Designing an antibody Fv against a Vagococcus acetyltransferase

The target was ribosomal protein S18-alanine N-acetyltransferase from Vagococcus, possibly a single domain of it. The site was a set of strands and adjoining loops, rich in charged side chains. Nothing here was measured: all structures and outcomes are computed predictions.

Target sequence: MVKEIDTNKLGEAFYQISATSFDQGSPWSKEQFISFFNQEHHIHVIAERDNEIAGFLLLSFCYEDSEIELIATSSEYQRSGVGQELMLKGLELLKENEVTRLLLEVRESNEKAQLFYKKIGFKELGRRKKYYHKPQEDALIWHLDL

Starting Fv: VH: QVQLQQSGPELVRPGASVKMSCKASGYTSTKYYIHWVKQRPGQALEWIGMIYFNSGSTTLNQKFRGKATLNVDKSSNTAYMQLSSLTSEDSAVYYCARLRAGEAYWGQGTTLTVSS VL: DIQMTQSPASLSASVGETVTITCRASENIFNRLTWYQQKQGKSPQLLVYNADILAEGVPSRFSGSGSGTQFSLKINSLQPEDFGGYFCQHYFSPVLTFGGGTKLEVK

Co-folded model of the target and the binder:
């Protein structure tokens, strides 16, 4: 017997994690998280520590291409392998859906995230000029072939 | 270096079938999709469907179900499309293509003429 | 299916002019939009993907913009090689569909 997940409780948990994980607060509302769970070709990945949600990864795909919509790790569990666990689980799920590439966008100045993605195997694909604000800077478009 | 080479022009009679090929080169794996697209003279492009080369898994535009059949041969890196029960409406240029964000490679097209 | 409405169907302009071509999607496709150029008798060539990212090798006089349901391709300071066909395509979900195209002709 499979227990159905309460999407309202899950949406609240993701909202709370993202509210404390991003400098400007959560980029998504609770309602946006709940909406994400109801869409086809949208995948959410969870990593747990101590029976708590320690982080999440939100992916979307259209036939062979996919994108990271959002990734967040609880401030309590940072540097405990949560980000890598999320990515490895996410990549496996994308491969099962016959996705052939994962894309992401990252601030030009975010050297830590870039090192993390490079170790996983991401490579630079392109750039969006003046994409980010506060401060204004370019977004790097990176990709990983699956 | 990715290249898609399509088979030559076809002239066929109504009611017949035709099979076109699309040979891919410059790939080191089978983990890619081949798309098929129809273009009648002076008209918009129409997406026919796609096939995942690795598994042979296909997705077709419902308009082309029963009309088009997609296949692959991994040993020759070749994708095939068969069109059946041909009519004059099937006269068009048919492209195979590798389509994903930031990367688009198109074959040269195969011209199909269905003439009574 | 998601329908793409492209306008204008034809456009006359002179070398050096700036032109804008638009596409409207029948539903929200976020940024999942590609622009192609197609010269007569030739295969399409990629210009812009994800609505506003220039493909490799595309001159900076081309730019894409928009999101959701409204998108534009802008060509600054037209060059002789820019005349030809242009069309949009969404890749938000199967079926993939194309705009009806815009024929850009020299005045």
């Amino acid at each position: 017997m499979v227990k159905e997940i309460d999407t309202n409780k899950l949406g609240e948990a993701f909202y709370q994690i993202s509210a404390t994980s991003f400098d400007q607060g959560s980029p998504w509302s609770k309602e946006q998280f709940i909406s994400f769970f109801n869409q086809e070709h949208h995948i959410h990945v969870i990593a747990e520590r101590d029976n708590e949600i320690a982080g999440f990864l939100l992916l979307s795909f259209c036939y062979e291409d996919s994108e990271i919509e959002l990734i967040a790790t609880s401030s309590e569990y940072q540097r405990s392998g949560v980000g890598q666990e999320l990515m490895l689980k996410g990549l496996e799920l994308l491969k099962e859906n016959e996705v052939t590439r994962l894309l992401l966008e990252v601030r030009e100045s975010n050297e830590k995230a870039q090192l993390f993605y490079k170790k996983i195997g991401f490579k630079e694909l392109g750039r969006r000029k003046k994409y980010y604000h506060k401060p204004q800077e370019d977004a790097l478009i990176w990709h990983l072939d699956l | 270096q990715v290249q898609l080479q399509q088979s030559g022009p076809e002239l066929v009679r109504p009611g017949a079938s035709v099979k076109m090929s699309c040979k891919a080169s410059g790939y080191t794996s089978t983990k890619y999709y081949i798309h098929w697209v129809k273009q009648r003279p002076g008209q918009a492009l129409e997406w026919i469907g796609m096939i995942y080369f690795n598994s042979g898994s296909t997705t077709l535009n419902q308009k082309f179900r029963g009309k088009a059949t997609l296949n692959v041969d991994k040993s020759s890196n070749t994708a095939y499309m068969q069109l059946s029960s041909l009519t004059s409406e099937d006269s068009a240029v048919y492209y195979c293509a590798r389509l994903r964000a930031g990367e688009a490679y198109w074959g040269q097209g195969t011209t199909l003429t269905v003439s009574s | 299916d998601i329908q793409m409405t492209q306008s204008p169907a034809s456009l006359s302009a002179s070398v050096g002019e700036t032109v804008t071509i638009t596409c409207r999607a029948s539903e929200n496709i976020f940024n999942r939009l590609t622009w192609y150029q197609q010269k007569q008798g030739k295969s399409p060539q990629l210009l812009v993907y994800n609505a506003d990212i220039l493909a490799e090798g595309v001159p900076s006089r081309f730019s894409g913009s928009g999101s959701g349901t409204q998108f534009s391709l802008k060509i600054n300071s037209l060059q002789p090689e820019d005349f030809g066909g242009y069309f949009c395509q969404h890749y938000f979900s199967p079926v993939l569909t194309f705009g009806g195209g815009t024929k850009l002709e020299v005045k």

Numbering runs sequentially along each chain, and antibody residues are labelled heavy or light. Initially, the heavy chain faced target Tyr63, Glu64, Glu98, Thr100 and Arg101, while the light chain reached Tyr63, Glu67 and Arg128. Each step applied replacements to the incumbent, the best design so far.

1. Light N50Y + I53L changed CDR-L2, where Asn50 had hydrogen-bonded to target Glu67 and Ile53 had rested against Arg128 and Ile141. Predicted affinity was higher, and this variant became the incumbent. Light Tyr50 lay against target Leu103 and bonded through its backbone to Arg128, while light Leu53 met Gly126. The ring may have covered this partly nonpolar surface better, though neither replacement was tested alone.

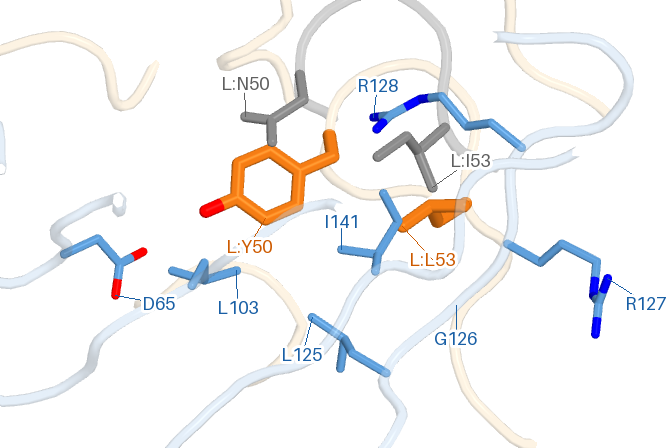
Light N50Y + I53L near target Leu103, Gly126, Arg128 and Ile141, with old side chains gray, new ones orange and target residues blue. In every panel, a dashed line is a polar contact in that particular model; the description keeps to bonds found in a majority of the models.

2. Heavy S57F + L99F replaced a CDR-H2 serine hydrogen-bonded to target Glu98 and a CDR-H3 leucine whose backbone bonded to Tyr63. The modelled interaction was about as strong, so the incumbent stayed. The pose shifted, leaving heavy Phe57 without a steady partner and heavy Phe99 grazing target Glu64 and Asp65. A new bond from heavy Tyr52 to Glu98 may have helped offset the losses.

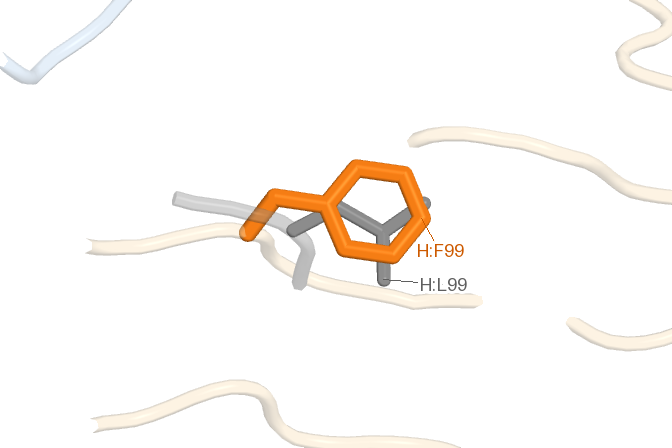
Heavy L99F, with the old binder laid onto the new pose and no target residue close enough to draw.

3. Light Y49I + P94T altered a framework tyrosine that touched target Leu125 and bonded to its backbone, and a CDR-L3 proline against Tyr63. The variant was a poorer predicted binder and was dropped. Both new residues kept their packing partners, but isoleucine cannot form the tyrosine's hydrogen bond. That loss, or a looser loop without proline, could have been responsible.

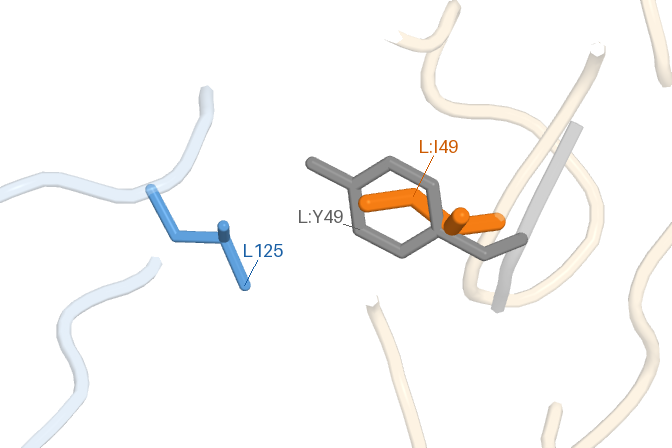
Light Y49I beside target Leu125.

4. Heavy Y33F + light R32Y changed both CDR1 loops. Heavy Tyr33 had touched target Glu64 and Thr100 and bonded to the Glu98 backbone, and light Arg32 had formed a salt bridge with Glu67. By the model, this variant was far less likely to bind, and it was discarded. No reliable pose emerged. Removing a hydrogen-bonding group and a positive charge together plausibly left this acidic surface poorly matched.

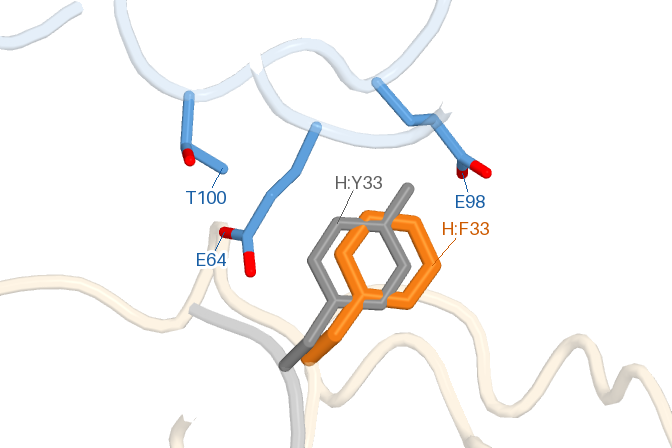
Heavy Y33F near target Glu64, Glu98 and Thr100, with the variant laid onto the earlier design's pose.

5. Light D52E + F92V lengthened the CDR-L2 acid paired with target Arg128 and shrank the CDR-L3 residue against Cys62. Predicted affinity was much lower, and the incumbent stood. Light Glu52 kept the salt bridge, but light Val92 hardly reached Cys62, and heavy Tyr33 lost its bond to the target Glu98 backbone. These changes did not readily explain so large a fall.

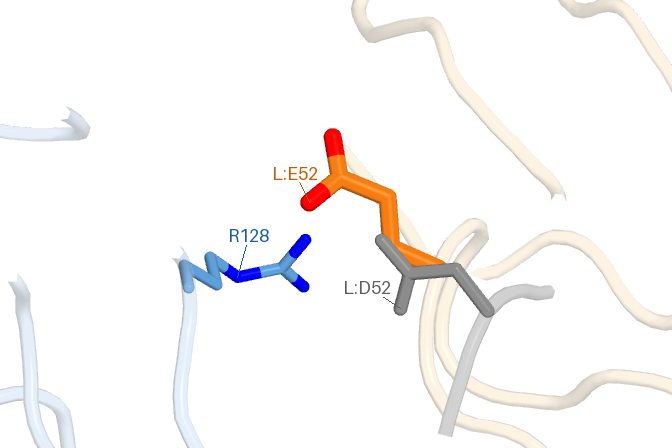
Light D52E beside target Arg128.

6. Heavy A101V + light N31R enlarged a CDR-H3 alanine whose backbone bonded to target Arg101 and a CDR-L1 asparagine that only brushed Arg128. The modelled interaction got stronger, and both replacements were carried forward. Heavy Val101 kept its bond, added a backbone bond to target Asp65, and nestled against Asp65 and Leu103. Light Arg31 lay against target Tyr131. The added packing perhaps outweighed the like charge now close to Arg128.

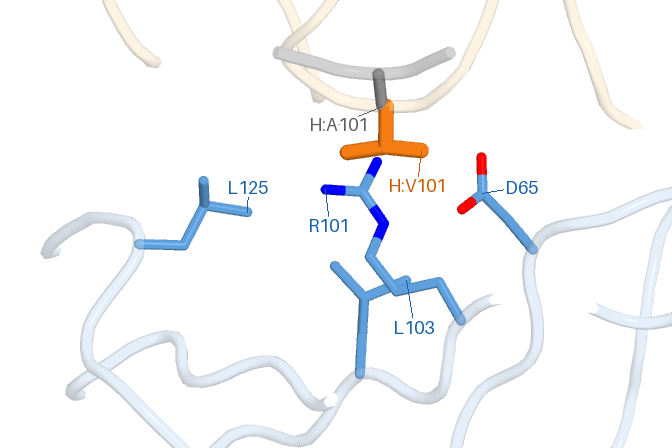
Heavy A101V among target Asp65, Arg101, Leu103 and Leu125.

7. Light R31K + R32N replaced neighbouring arginines, the first against target Tyr131, the second hydrogen-bonded to Ser60 and salt-bridged to Glu67. The result was inferior by the score and was not kept. Light Lys31 still reached Tyr131, whereas light Asn32 scarcely met Glu67. Losing the salt bridge was the likelier cause, consistent with step 4, although neither step isolated it.

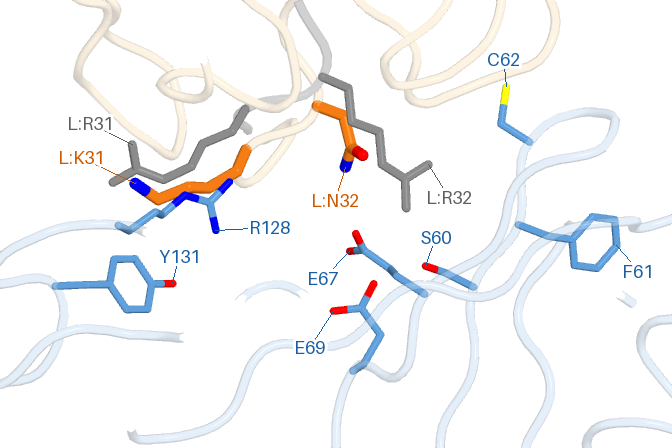
Light R31K + R32N near target Ser60, Glu67, Glu69, Arg128 and Tyr131.

8. Heavy R100Y + light Y50E changed well-connected residues. Heavy Arg100, in CDR-H3, had touched target Glu64 and Arg101, bonded to Thr100 and paired with Asp145. Light Tyr50 had bonded to Glu67 and covered Arg128 and Ile141. This was a far poorer predicted binder, and it was set aside. Heavy Tyr100 offered Asp145 only a neutral hydrogen bond. Light Glu50 gained a salt bridge to Arg128 but lost Glu67 and Ile141. Making the binder more negative near target acids probably cost more than that bridge returned.

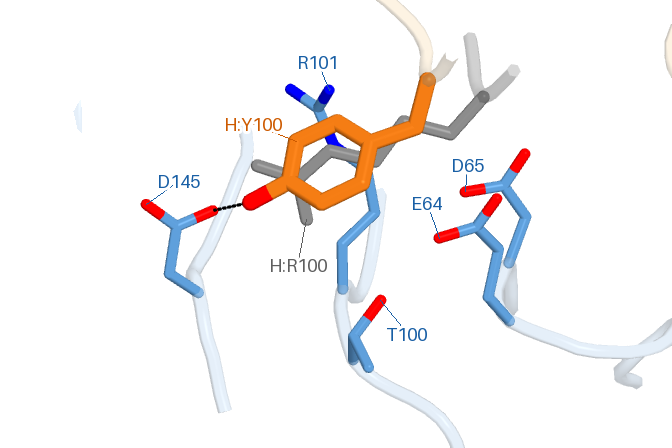
Heavy R100Y among target Glu64, Asp65, Thr100, Arg101 and Asp145.

9. Heavy M50W + light L96T altered CDR-H2 and CDR-L3 residues that both pressed against target Tyr63. Predicted affinity was lower, so the incumbent remained. Heavy Trp50 still met the ring, but light Thr96 nearly lost it, and heavy Tyr33 and Ser55 gave up their bonds to target Glu98. Enlarging one wall of the pocket while shrinking another may have reseated the heavy chain unfavorably.

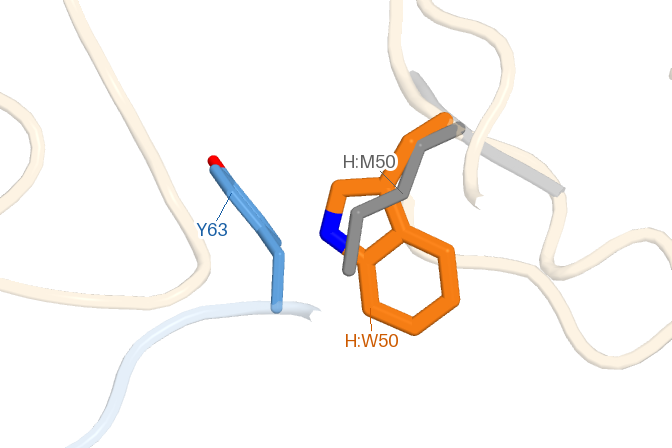
Heavy M50W beside target Tyr63, with the old binder laid onto the new pose.

10. Heavy Y33H + T58A replaced the tyrosine that touched target Glu64, Glu98 and Thr100, and a CDR-H2 threonine with no steady contact. The variant was a better predicted binder and took over as incumbent. Heavy His33 kept the bond to the Glu98 backbone, packed against Tyr63 and Glu64, and bonded to Glu64 through its own backbone. Heavy Trp47 also reached Tyr63, and heavy Arg100 paired with Glu64. The smaller polar ring may have allowed closer seating, though an indirect effect of heavy Ala58, still out of contact, remained possible.

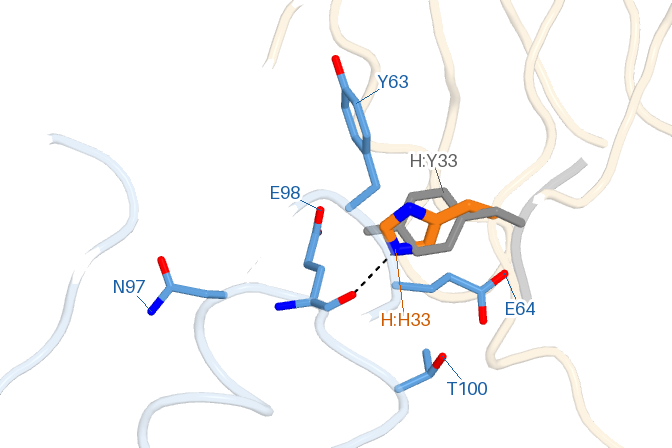
Heavy Y33H among target Tyr63, Glu64, Glu98 and Thr100.

11. Heavy Y32P + G102D changed CDR-H1 and CDR-H3 residues that only skimmed target Glu64 and Arg101, respectively. The modelled interaction got weaker, and neither was retained. Heavy Asp102 formed a salt bridge with Arg101 and touched Leu125, but heavy Val101 lost its backbone bond to Arg101. Heavy Pro32 stayed peripheral. Adding proline or removing glycine could have strained the loops.

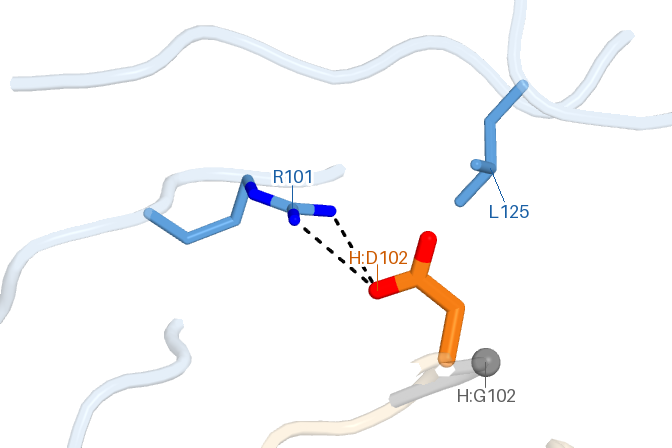
Heavy G102D near target Arg101 and Leu125.

12. Heavy E103Q + light Y91F altered CDR3 residues in faint contact with target Arg101 and Cys62, respectively. Predicted affinity was far lower, and the incumbent held. Heavy Gln103 had no steady partner. Light Phe91 packed against target Tyr63, but heavy Trp47 lost that ring and heavy His33 lost its Glu98 bond. The original residues may have supported the loops, since their direct contacts could hardly explain the drop.

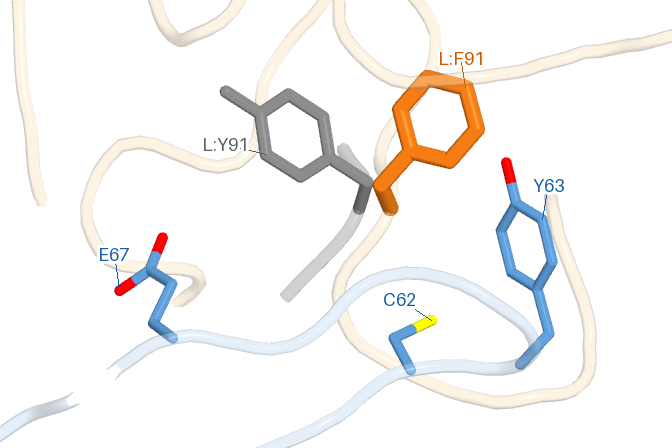
Light Y91F near target Cys62, Tyr63 and Glu67.

13. Heavy R100N + light L96I replaced the arginine paired with target Glu64 and Asp145, and the leucine against Tyr63. The model made this variant much less likely to bind, and it was rejected. Light Ile96 still touched Tyr63, but heavy Asn100 managed only a hydrogen bond to Glu64. As in step 8, losing the long, positive side chain was the probable cause.

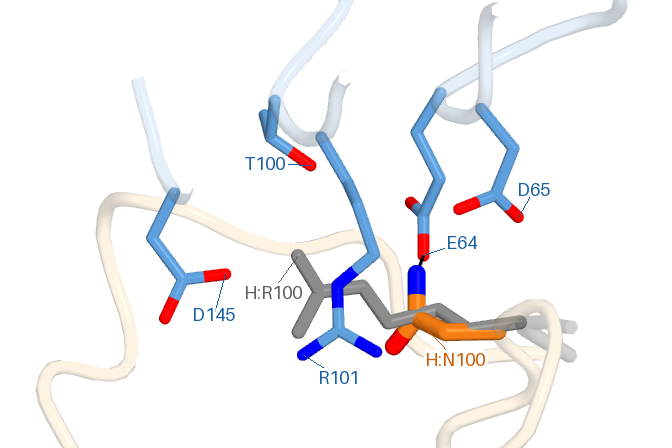
Heavy R100N among target Glu64, Asp65, Thr100, Arg101 and Asp145.

14. Heavy Y52R + light F92M changed a CDR-H2 tyrosine lying against target Glu98 and Thr100, and a phenylalanine just touching Gln39 and Cys62. Predicted affinity was essentially unchanged, and the incumbent stayed. Heavy Arg52 touched Glu98 without forming a salt bridge, and light Met92 had no steady contact. Neither position appeared to require its ring in this design.

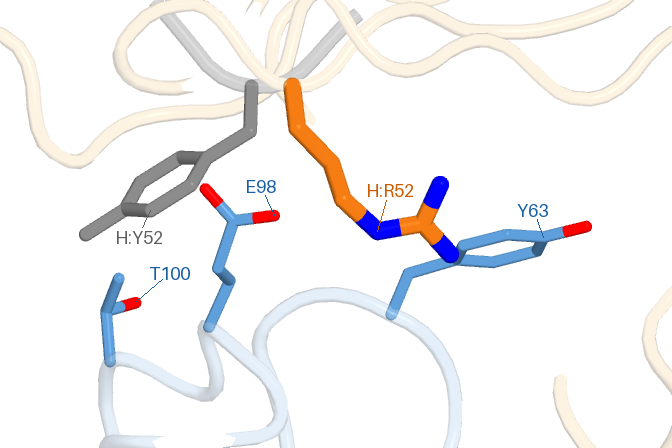
Heavy Y52R near target Tyr63, Glu98 and Thr100.

The best design overall came from step 10 and carried heavy Y33H + T58A + A101V and light N31R + N50Y + I53L. It was a far better predicted binder than the start, with a confidently modelled interface.

Final Fv: VH: QVQLQQSGPELVRPGASVKMSCKASGYTSTKYHIHWVKQRPGQALEWIGMIYFNSGSATLNQKFRGKATLNVDKSSNTAYMQLSSLTSEDSAVYYCARLRVGEAYWGQGTTLTVSS VL: DIQMTQSPASLSASVGETVTITCRASENIFRRLTWYQQKQGKSPQLLVYYADLLAEGVPSRFSGSGSGTQFSLKINSLQPEDFGGYFCQHYFSPVLTFGGGTKLEVK

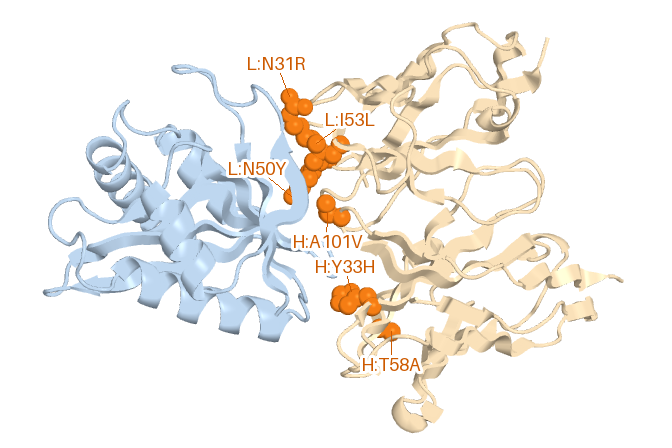
The final complex, with the target pale blue, the binder pale orange and side chains differing from the start as orange spheres.

Because replacements came in pairs, what this target wanted at each position remained an inference. The predictions favored arginines facing its acids: heavy Arg98 and Arg100 at Glu64, heavy Arg100 also at Asp145, and light Arg32 at Glu67 and Glu69. They favored enclosing target Tyr63 with heavy His33, His35, Trp47 and Met50 and light Pro94 and Leu96, with a polar ring at heavy 33 that also bonded to the Glu98 backbone.

Across the strands, the favored design placed a compact nonpolar valine at heavy 101 against target Asp65, a tyrosine at light 50 over Glu67, Leu103 and Ile141, and an aspartate at light 52 opposite Arg128. Light Arg31 extended the interface to Tyr131.

The predictions argued against neutral residues at heavy 100 or light 32, reshaping the Tyr63 pocket with tryptophan and threonine, and adding acids to chase target arginines at the expense of existing contacts. Even conservative replacements at heavy 103 + light 91, or light 52 + 92, carried large predicted penalties.